Scientist: The target is a C-type lectin domain-containing protein from Gadus.

Target sequence: MLHNKSLYRVSTTKKGWRASREDCQKRKADLVVINSREELAFVSRLMDTSWIGLSDREKEGTHKWVDGTPMTSSWRHVKPRDDGGARDCVVAGEDGWSEEPCNRLHHWICEKVLDLDHLEAERNKEGPRPGSSGG

Starting minibinder: QPLNLPAVFPKIGDSYYVPASLLKDEELYNEDDEELIREFLAAASKVANYLENNDGSIDSEEFRRLANNFLRLEKEIEERRRKKRAKKKKQ

This is the structural model for those sequences.
């Protein structure tokens, strides 16, 4: 089983959520999708408050990652900003995740998933290792 | 609290680039690892610089060469981390 490799790009400037996402997408990346507690801890230490790839822009009250991955709540919590029905985007910071109006200016973090599965296979060309299919 | 981004990770334009493989080990680096870590960060810098100059495209032989070197060094770092974890468990 091969895991995707990622390179994170951390901005030193600030933009709104949509403009931040467009900047990532111009470079064939997207706003970061956080899939683990380790990634959460890392992102929280990289920069002051930063946009991540989570919003409820499509359906109010339902947060969805930019890659379509479902949000689970088992190890993370999004602090509400308000309940006025505004479509909100999510920032990550030292104190966790919070909803913010999507047009507010923040730093942002892009994740470029390097699709290197073919290169990984070439590096492991000495044949399948026993057990590599199981872990 | 933040990692020392300006001192450790490659900066290109108005951004820092951070490889995912450095997320997992808070016992980061000692004297024995310093040269390997420098080599790895230099390889990451070449990949990041290529991506910036090519709009994030990875469809070239030059990128494949840079990525292979990056992956080789990443594997070396992961192996050293694995060995260190094994030694700590035997304590």
């Amino acid at each position: 089983m091969l895991h995707n490799k990622s390179l994170y790009r951390v901005s030193t400037t600030k933009k709104g959520w949509r403009a931040s996402r467009e900047d990532c997408q111009k470079r064939k990346a997207d706003l970061v999708v956080i899939n683990s507690r380790e990634e959460l801890a890392f992102v929280s230490r990289l920069m002051d408050t930063s946009w991540i790839g989570l919003s409820d822009r499509e359906k109010e009250g339902t947060h969805k990652w930019v890659d379509g991955t479902p949000m689970t709540s088992s190890w993370r919590h999004v602090k509400p900003r308000d309940d006025g029905g505004a479509r909100d985007c999510v920032v990550a910071g030292e104190d966790g995740w919070s909803e913010e109006p999507c047009n507010r200016l923040h730093h942002w973090i892009c994740e470029k998933v390097l699709d290197l599965d073919h290169l990984e296979a070439e590096r492991n060309k000495e044949g399948p290792r026993p057990g590599s299919s199981g872990g | 609290q933040p990692l020392n981004l300006p001192a450790v990770f490659p900066k290109i334009g108005d951004s820092y680039y951070v490889p995912a493989s450095l997320l997992k080990d808070e016992e980061l680096y000692n004297e024995d690892d310093e040269e390997l870590i420098r080599e790895f960060l230099a390889a990451a810098s070449k990949v990041a610089n290529y991506l910036e100059n090519n709009d994030g495209s990875i469809d070239s032989e030059e990128f494949r060469r840079l990525a292979n070197n990056f992956l080789r060094l990443e594997k070396e770092i992961e192996e050293r981390r694995r060995k260190k974890r094994a030694k700590k468990k035997k304590q």

All structures and binding outcomes here are computed predictions, with no affinity measurements behind them.

What does G56→D do, in the loop after the binder's first helix?

Colleague: It is predicted to be harmless, though no improvement. The backbone of G56 hydrogen-bonds to target K112, whereas aspartate finds no lasting partner. Next door, binder D55 gains a salt bridge to target K28, which may compensate. The starting design remains the incumbent.

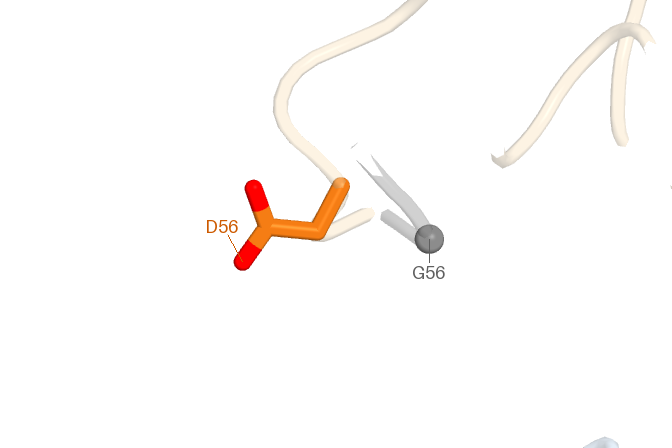
Close-up of G56→D, with no target residue near enough to draw; in all close-ups the old side chain is gray, the new one orange and target residues blue. Only one of the repeated predictions is pictured each time, with dashes for its possible hydrogen bonds; the text goes by what most predictions agree on, which may be fewer bonds.

Scientist: Suppose G56→D comes with P2→N and E52→I.

Colleague: The calculation strongly disfavors that mutant. Binder P2 only grazes target R45, but E52, in the first helix, forms salt bridges with target R9 and R27. Isoleucine cannot pair with those positive charges, and the mutant has no reliable docked position. Losing the acid is a plausible cause, although the asparagine or the combination could be responsible.

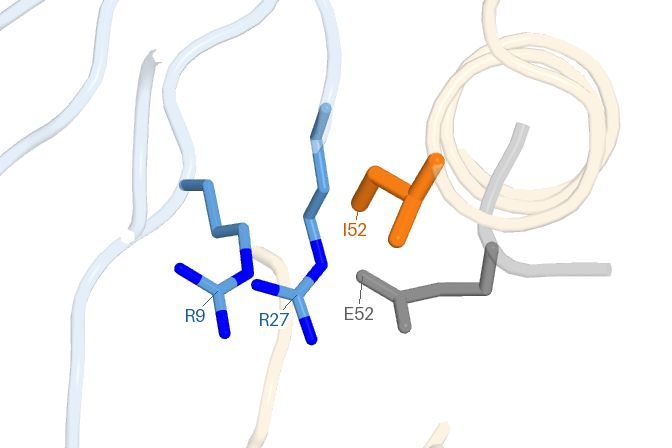
Close-up of E52→I with target R9 and R27.

Scientist: How about S15→I, L51→Y and E74→M?

Colleague: Together they are predicted to be very harmful. In the incumbent, S15 on the binder's strand hydrogen-bonds to target R9, L51 in the first helix brushes target L7 and L114, and E74 in the second helix pairs with target K5. The mutant gives up a hydroxyl and a charge while adding bulk, and no convincing complex emerges. The blame cannot be divided.

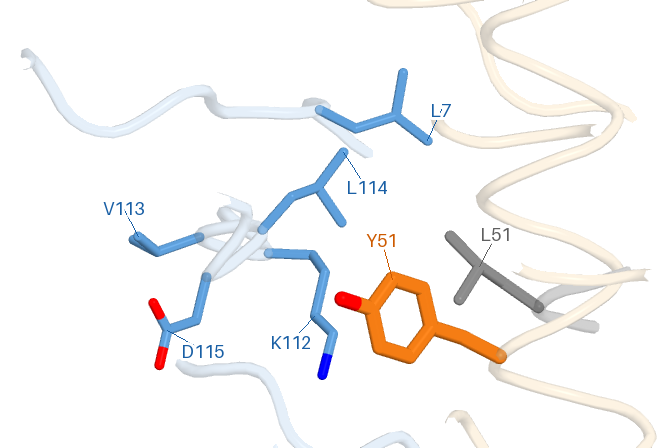
Close-up of L51→Y with target L7, K112 and L114 among the residues drawn.

Scientist: And P2→D, S15→Y and V18→Y?

Colleague: This set is heavily disfavored, and its placement on the target is uncertain. Binder V18 pairs its backbone with target Y8 and rests its side chain against target F42. Tyrosines at 15 and 18 might crowd the pairing between the strands, but neither is separated from the other or from the new acid near the binder's N-terminus.

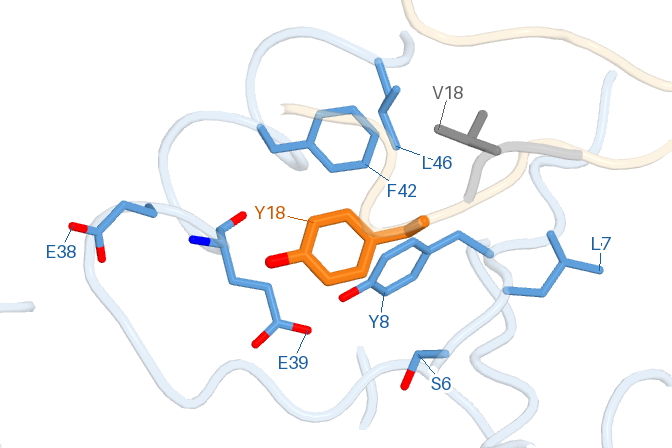
Close-up of V18→Y with nearby target residues, including Y8, F42 and L46.

Scientist: What happens with L51→F alone?

Colleague: It is predicted to be harmless. Where leucine makes only glancing contact, the phenylalanine ring lies against target K112 and L114, and binder V47 and F70 also meet that L114. Meanwhile, binder E52 loses its salt bridge to target R9. An aromatic ring evidently fits, but brings no net gain, so the incumbent stays.

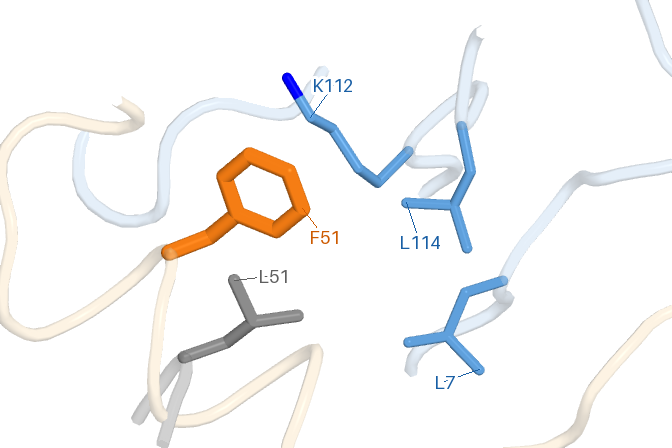
Close-up of L51→F with target L7, K112 and L114.

Scientist: What about S57→G, between the binder's helices?

Colleague: The calculation neither favors nor disfavors it. Serine just reaches target K28, and glycine has no persistent contact. Binder P2 and N4 pick up packing against target M47 and R45, respectively, while binder E52 again lets go of target R9. That particular salt bridge seems dispensable. The incumbent is unchanged.

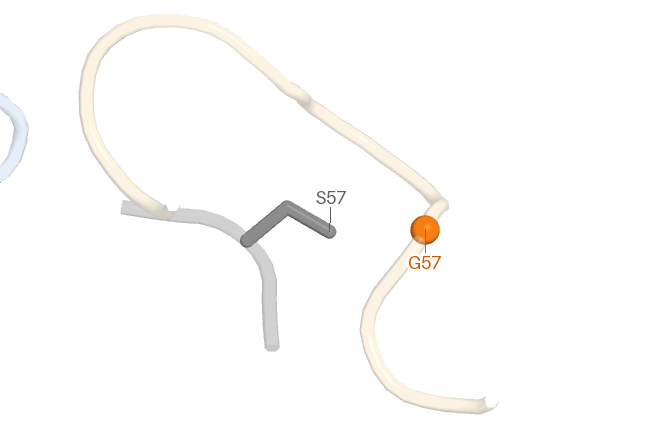
Close-up of S57→G, with no target residue close enough to show.

Scientist: Take P19→V, at the end of the binder's strand.

Colleague: That substitution is predicted to be severely harmful. Proline sits against target L7, and with valine the binder has no trustworthy docking arrangement. Both side chains are small and nonpolar, so I infer that shape matters: proline's ring restrains the backbone and may hold the end of the strand in register.

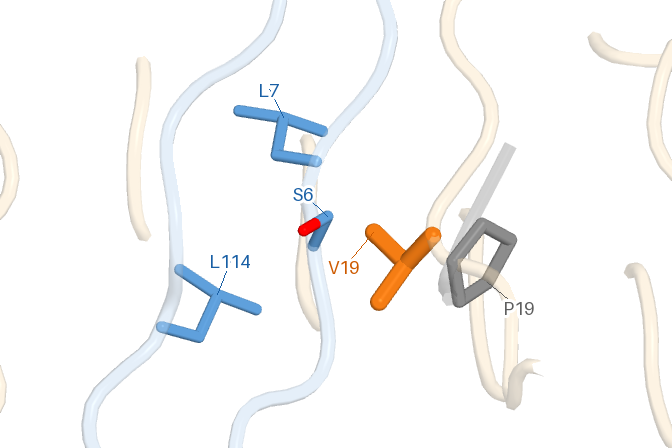
Close-up of P19→V with target S6, L7 and L114.

Scientist: How does K24→H fare, in the loop after that strand?

Colleague: It is favored by the calculation and becomes the incumbent. Lysine has no regular partner, and histidine only skims target E38. The binder also shifts: its K11 meets target T12, its F70 meets target L114, and its F63 moves from target L116 to L119, while its L23 leaves target Y8. The histidine's faint contact does not by itself explain the gain.

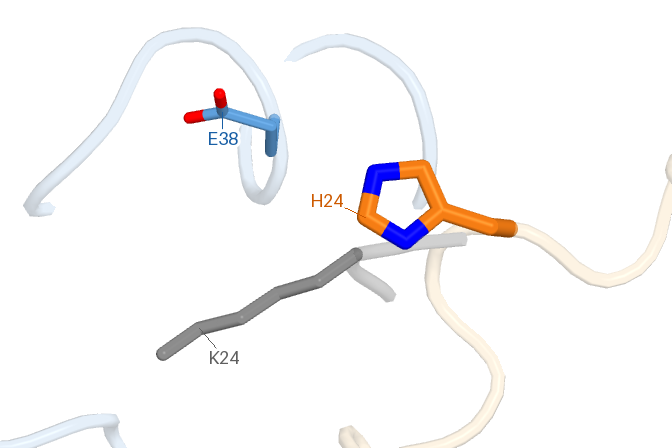
Close-up of K24→H with target E38.

Scientist: With H24 in place, what do P19→N, L23→F and F63→K do?

Colleague: They are predicted to do great harm, leaving no dependable model of the complex. All replace nonpolar contacts: binder P19 with target L7, loop residue L23 with target F42, and second-helix F63 with target L119. Losing proline is suspect, given the valine result, but a larger ring at 23 or a charge facing leucine could also hurt.

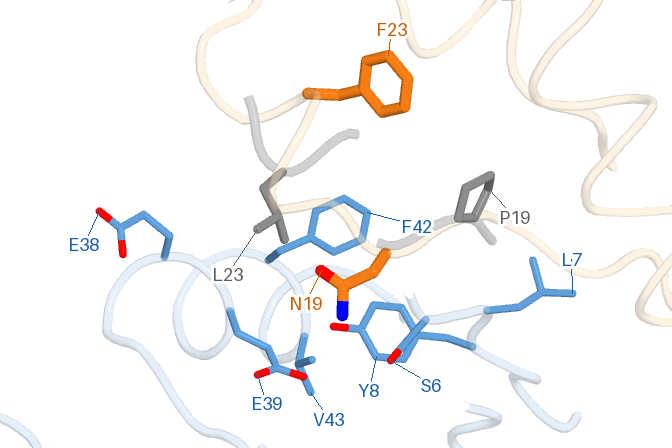
Close-up of P19→N and L23→F with target residues including L7, Y8 and F42.

Scientist: And D59→T, in the loop before the second helix?

Colleague: The calculation disfavors it. Neither side chain keeps any contact with the target, yet the binder repositions. Its E52 and D55 engage target K28, while its L3 loses a backbone hydrogen bond to target R45, its L5 leaves target V10, and its E52 parts from target R9. The effect looks indirect, perhaps through the loop's shape.

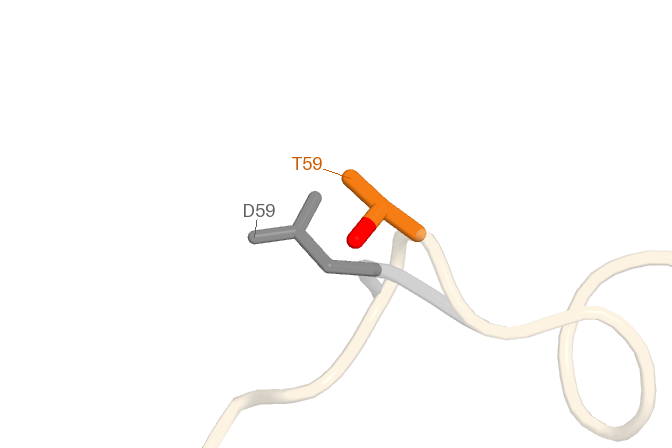
Close-up of D59→T, with no target residue within drawing range.

Scientist: What comes of L3→F, L51→E and E52→R?

Colleague: That combination is predicted to be very harmful. In a shifted complex, binder residue 3, in the N-terminal loop, trades its backbone bond and packing with target R45 for packing on target V10 and L46. Binder residue 51 stops leaning on target K112, and residue 52 loses its salt bridges to target R9 and R27. Arginine facing arginines should be repulsive, though this mutant does not isolate that effect.

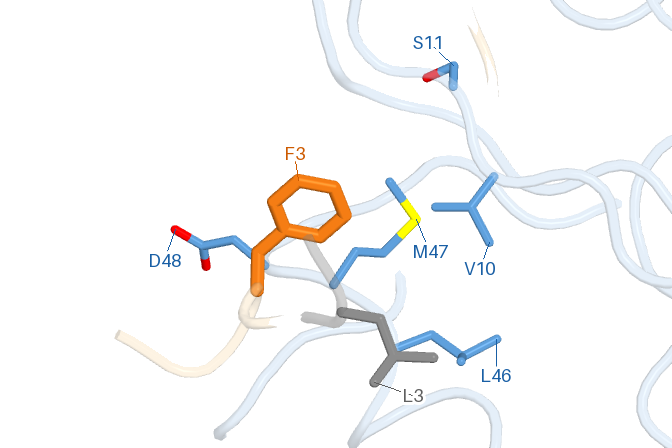
Close-up of L3→F with target residues including V10 and L46.

Scientist: Back on the strand, what about S15→G?

Colleague: This one is predicted to be helpful, and it is the new incumbent. Serine's hydrogen bond and packing with target R9 give way to light contact along target R9 through T12. Binder D14 gains a salt bridge to target R27, and binder H24 a hydrogen bond to target E38. Removing the side chain may let the neighboring acid settle closer to the target's arginines.

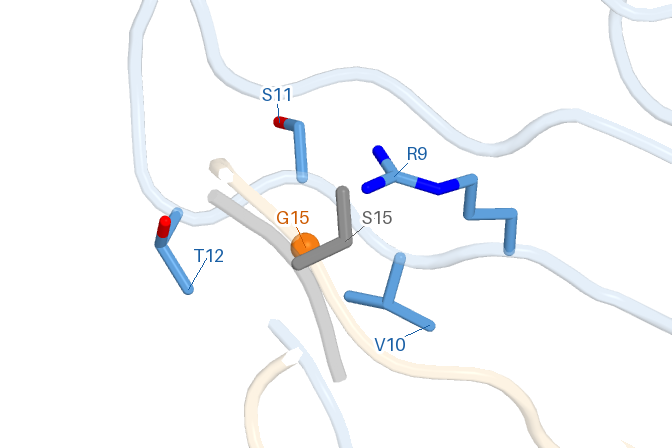
Close-up of S15→G with target R9, V10, S11 and T12.

Scientist: Now add Y17→W, A20→D and G56→D.

Colleague: The calculation favors the trio, and all are carried into the incumbent. On the binder's strand, tyrosine packs against target L7 and R9 and hydrogen-bonds to the arginine. Tryptophan drops that bond but extends the packing to target Y8, R27 and K112. Its broad ring suits the long side chains of arginine and lysine.

Just past the strand, D20 preserves alanine's contacts with target S6 and Y8, adds a hydrogen bond to the S6 backbone, and reaches target K5. Binder D56 gives up glycine's slight touch on target K28. Since G56→D alone was neutral earlier, the other substitutions are likelier contributors, but neither can claim the credit.

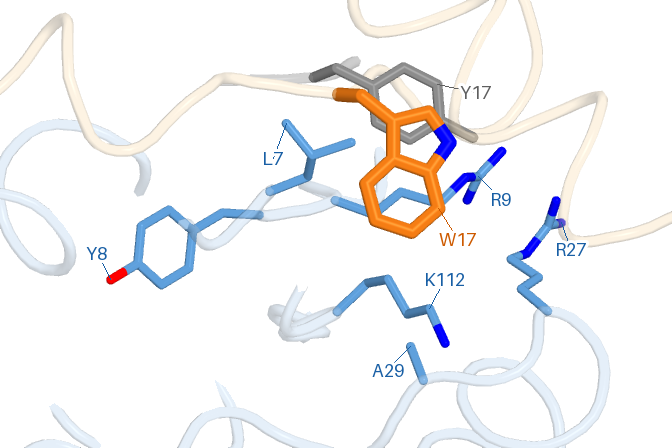
Close-up of Y17→W with target residues including L7, Y8, R9, R27 and K112.

Scientist: What does R72→A do in the second helix?

Colleague: It is predicted to be harmless, without displacing the incumbent. Arginine and alanine both sit at the fringe of target R123, so the long charged side chain appears to contribute little.

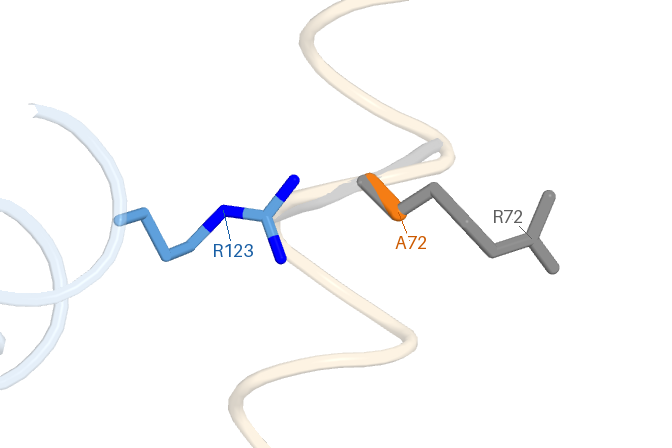
Close-up of R72→A with target R123.

Scientist: And R64→Y, in the same helix?

Colleague: The calculation is indifferent to it, and the incumbent stands. Arginine lies against target L119 and forms a salt bridge with target E122. Tyrosine retains the leucine contact and packs against target R123, which may offset the lost charge pair.

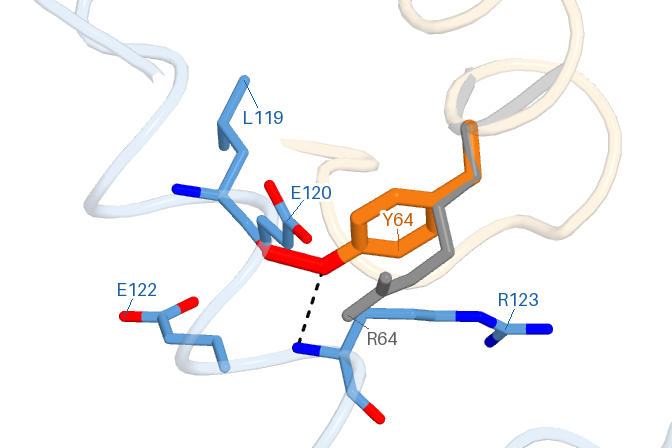
Close-up of R64→Y with target L119, E120, E122 and R123.

Scientist: How about G15→Y?

Colleague: It is strongly disfavored. Glycine lies lightly along target R9 through T12, whereas tyrosine merely brushes R9 and the binder moves. Binder G13 loses its hydrogen bond to target T12, binder D14 its salt bridge to target R9, and binder F9 its packing on target L46. New contacts, such as binder A44 with target L7, do not make up for this. The site seems short of room, consistent with the earlier mutants carrying isoleucine or tyrosine here.

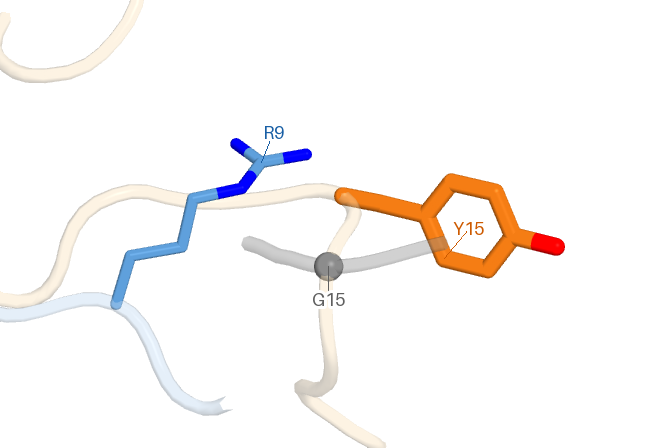
Close-up of G15→Y with target R9.

Scientist: Which design comes out best overall?

Colleague: The incumbent carrying S15→G, Y17→W, A20→D, K24→H and G56→D. The calculation favors it greatly over the start, with a confidently modelled interface.

Final sequence: QPLNLPAVFPKIGDGYWVPDSLLHDEELYNEDDEELIREFLAAASKVANYLENNDDSIDSEEFRRLANNFLRLEKEIEERRRKKRAKKKKQ

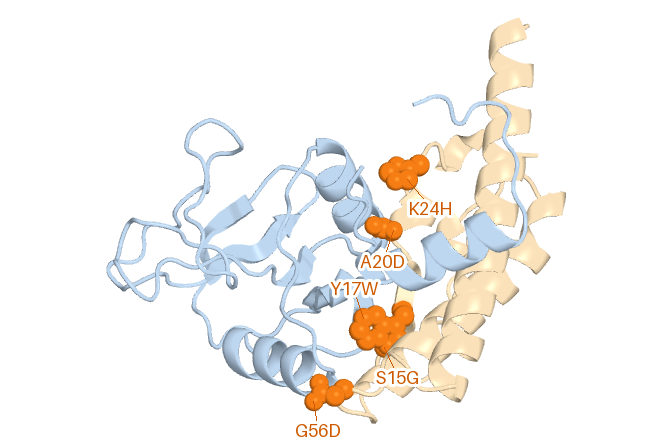
The whole final complex, with the target pale blue, the binder pale orange and side chains that differ from the start shown as orange spheres.

Scientist: So what does this target want from a binder?

Colleague: The predictions favor an extended segment paired backbone to backbone with the target, through binder D14, Y16, V18 and D20 opposite target T12, V10, Y8 and S6. Along it, they prefer glycine at 15 and proline at 19. Tryptophan at 17 and aspartate at 20 are favored as part of a set, and histidine at 24 helps for less clear reasons.

Around that core, the modelled interface uses nonpolar binder residues F9, V18 and L23 on the target's F42 and L46 patch, and F63, F70 and L71 on its L114, L116 and L119 patch. Acids at binder positions 14, 26, 52, 55 and 74 meet the target's arginines and lysines, although not every salt bridge is needed. Binder positions 57, 64 and 72 tolerate the changes tried.

The predictions argue against bulk at 15, replacing P19, and threonine in place of D59. Removing or reversing the charge at 52 also looks risky, though that evidence comes only from combined substitutions.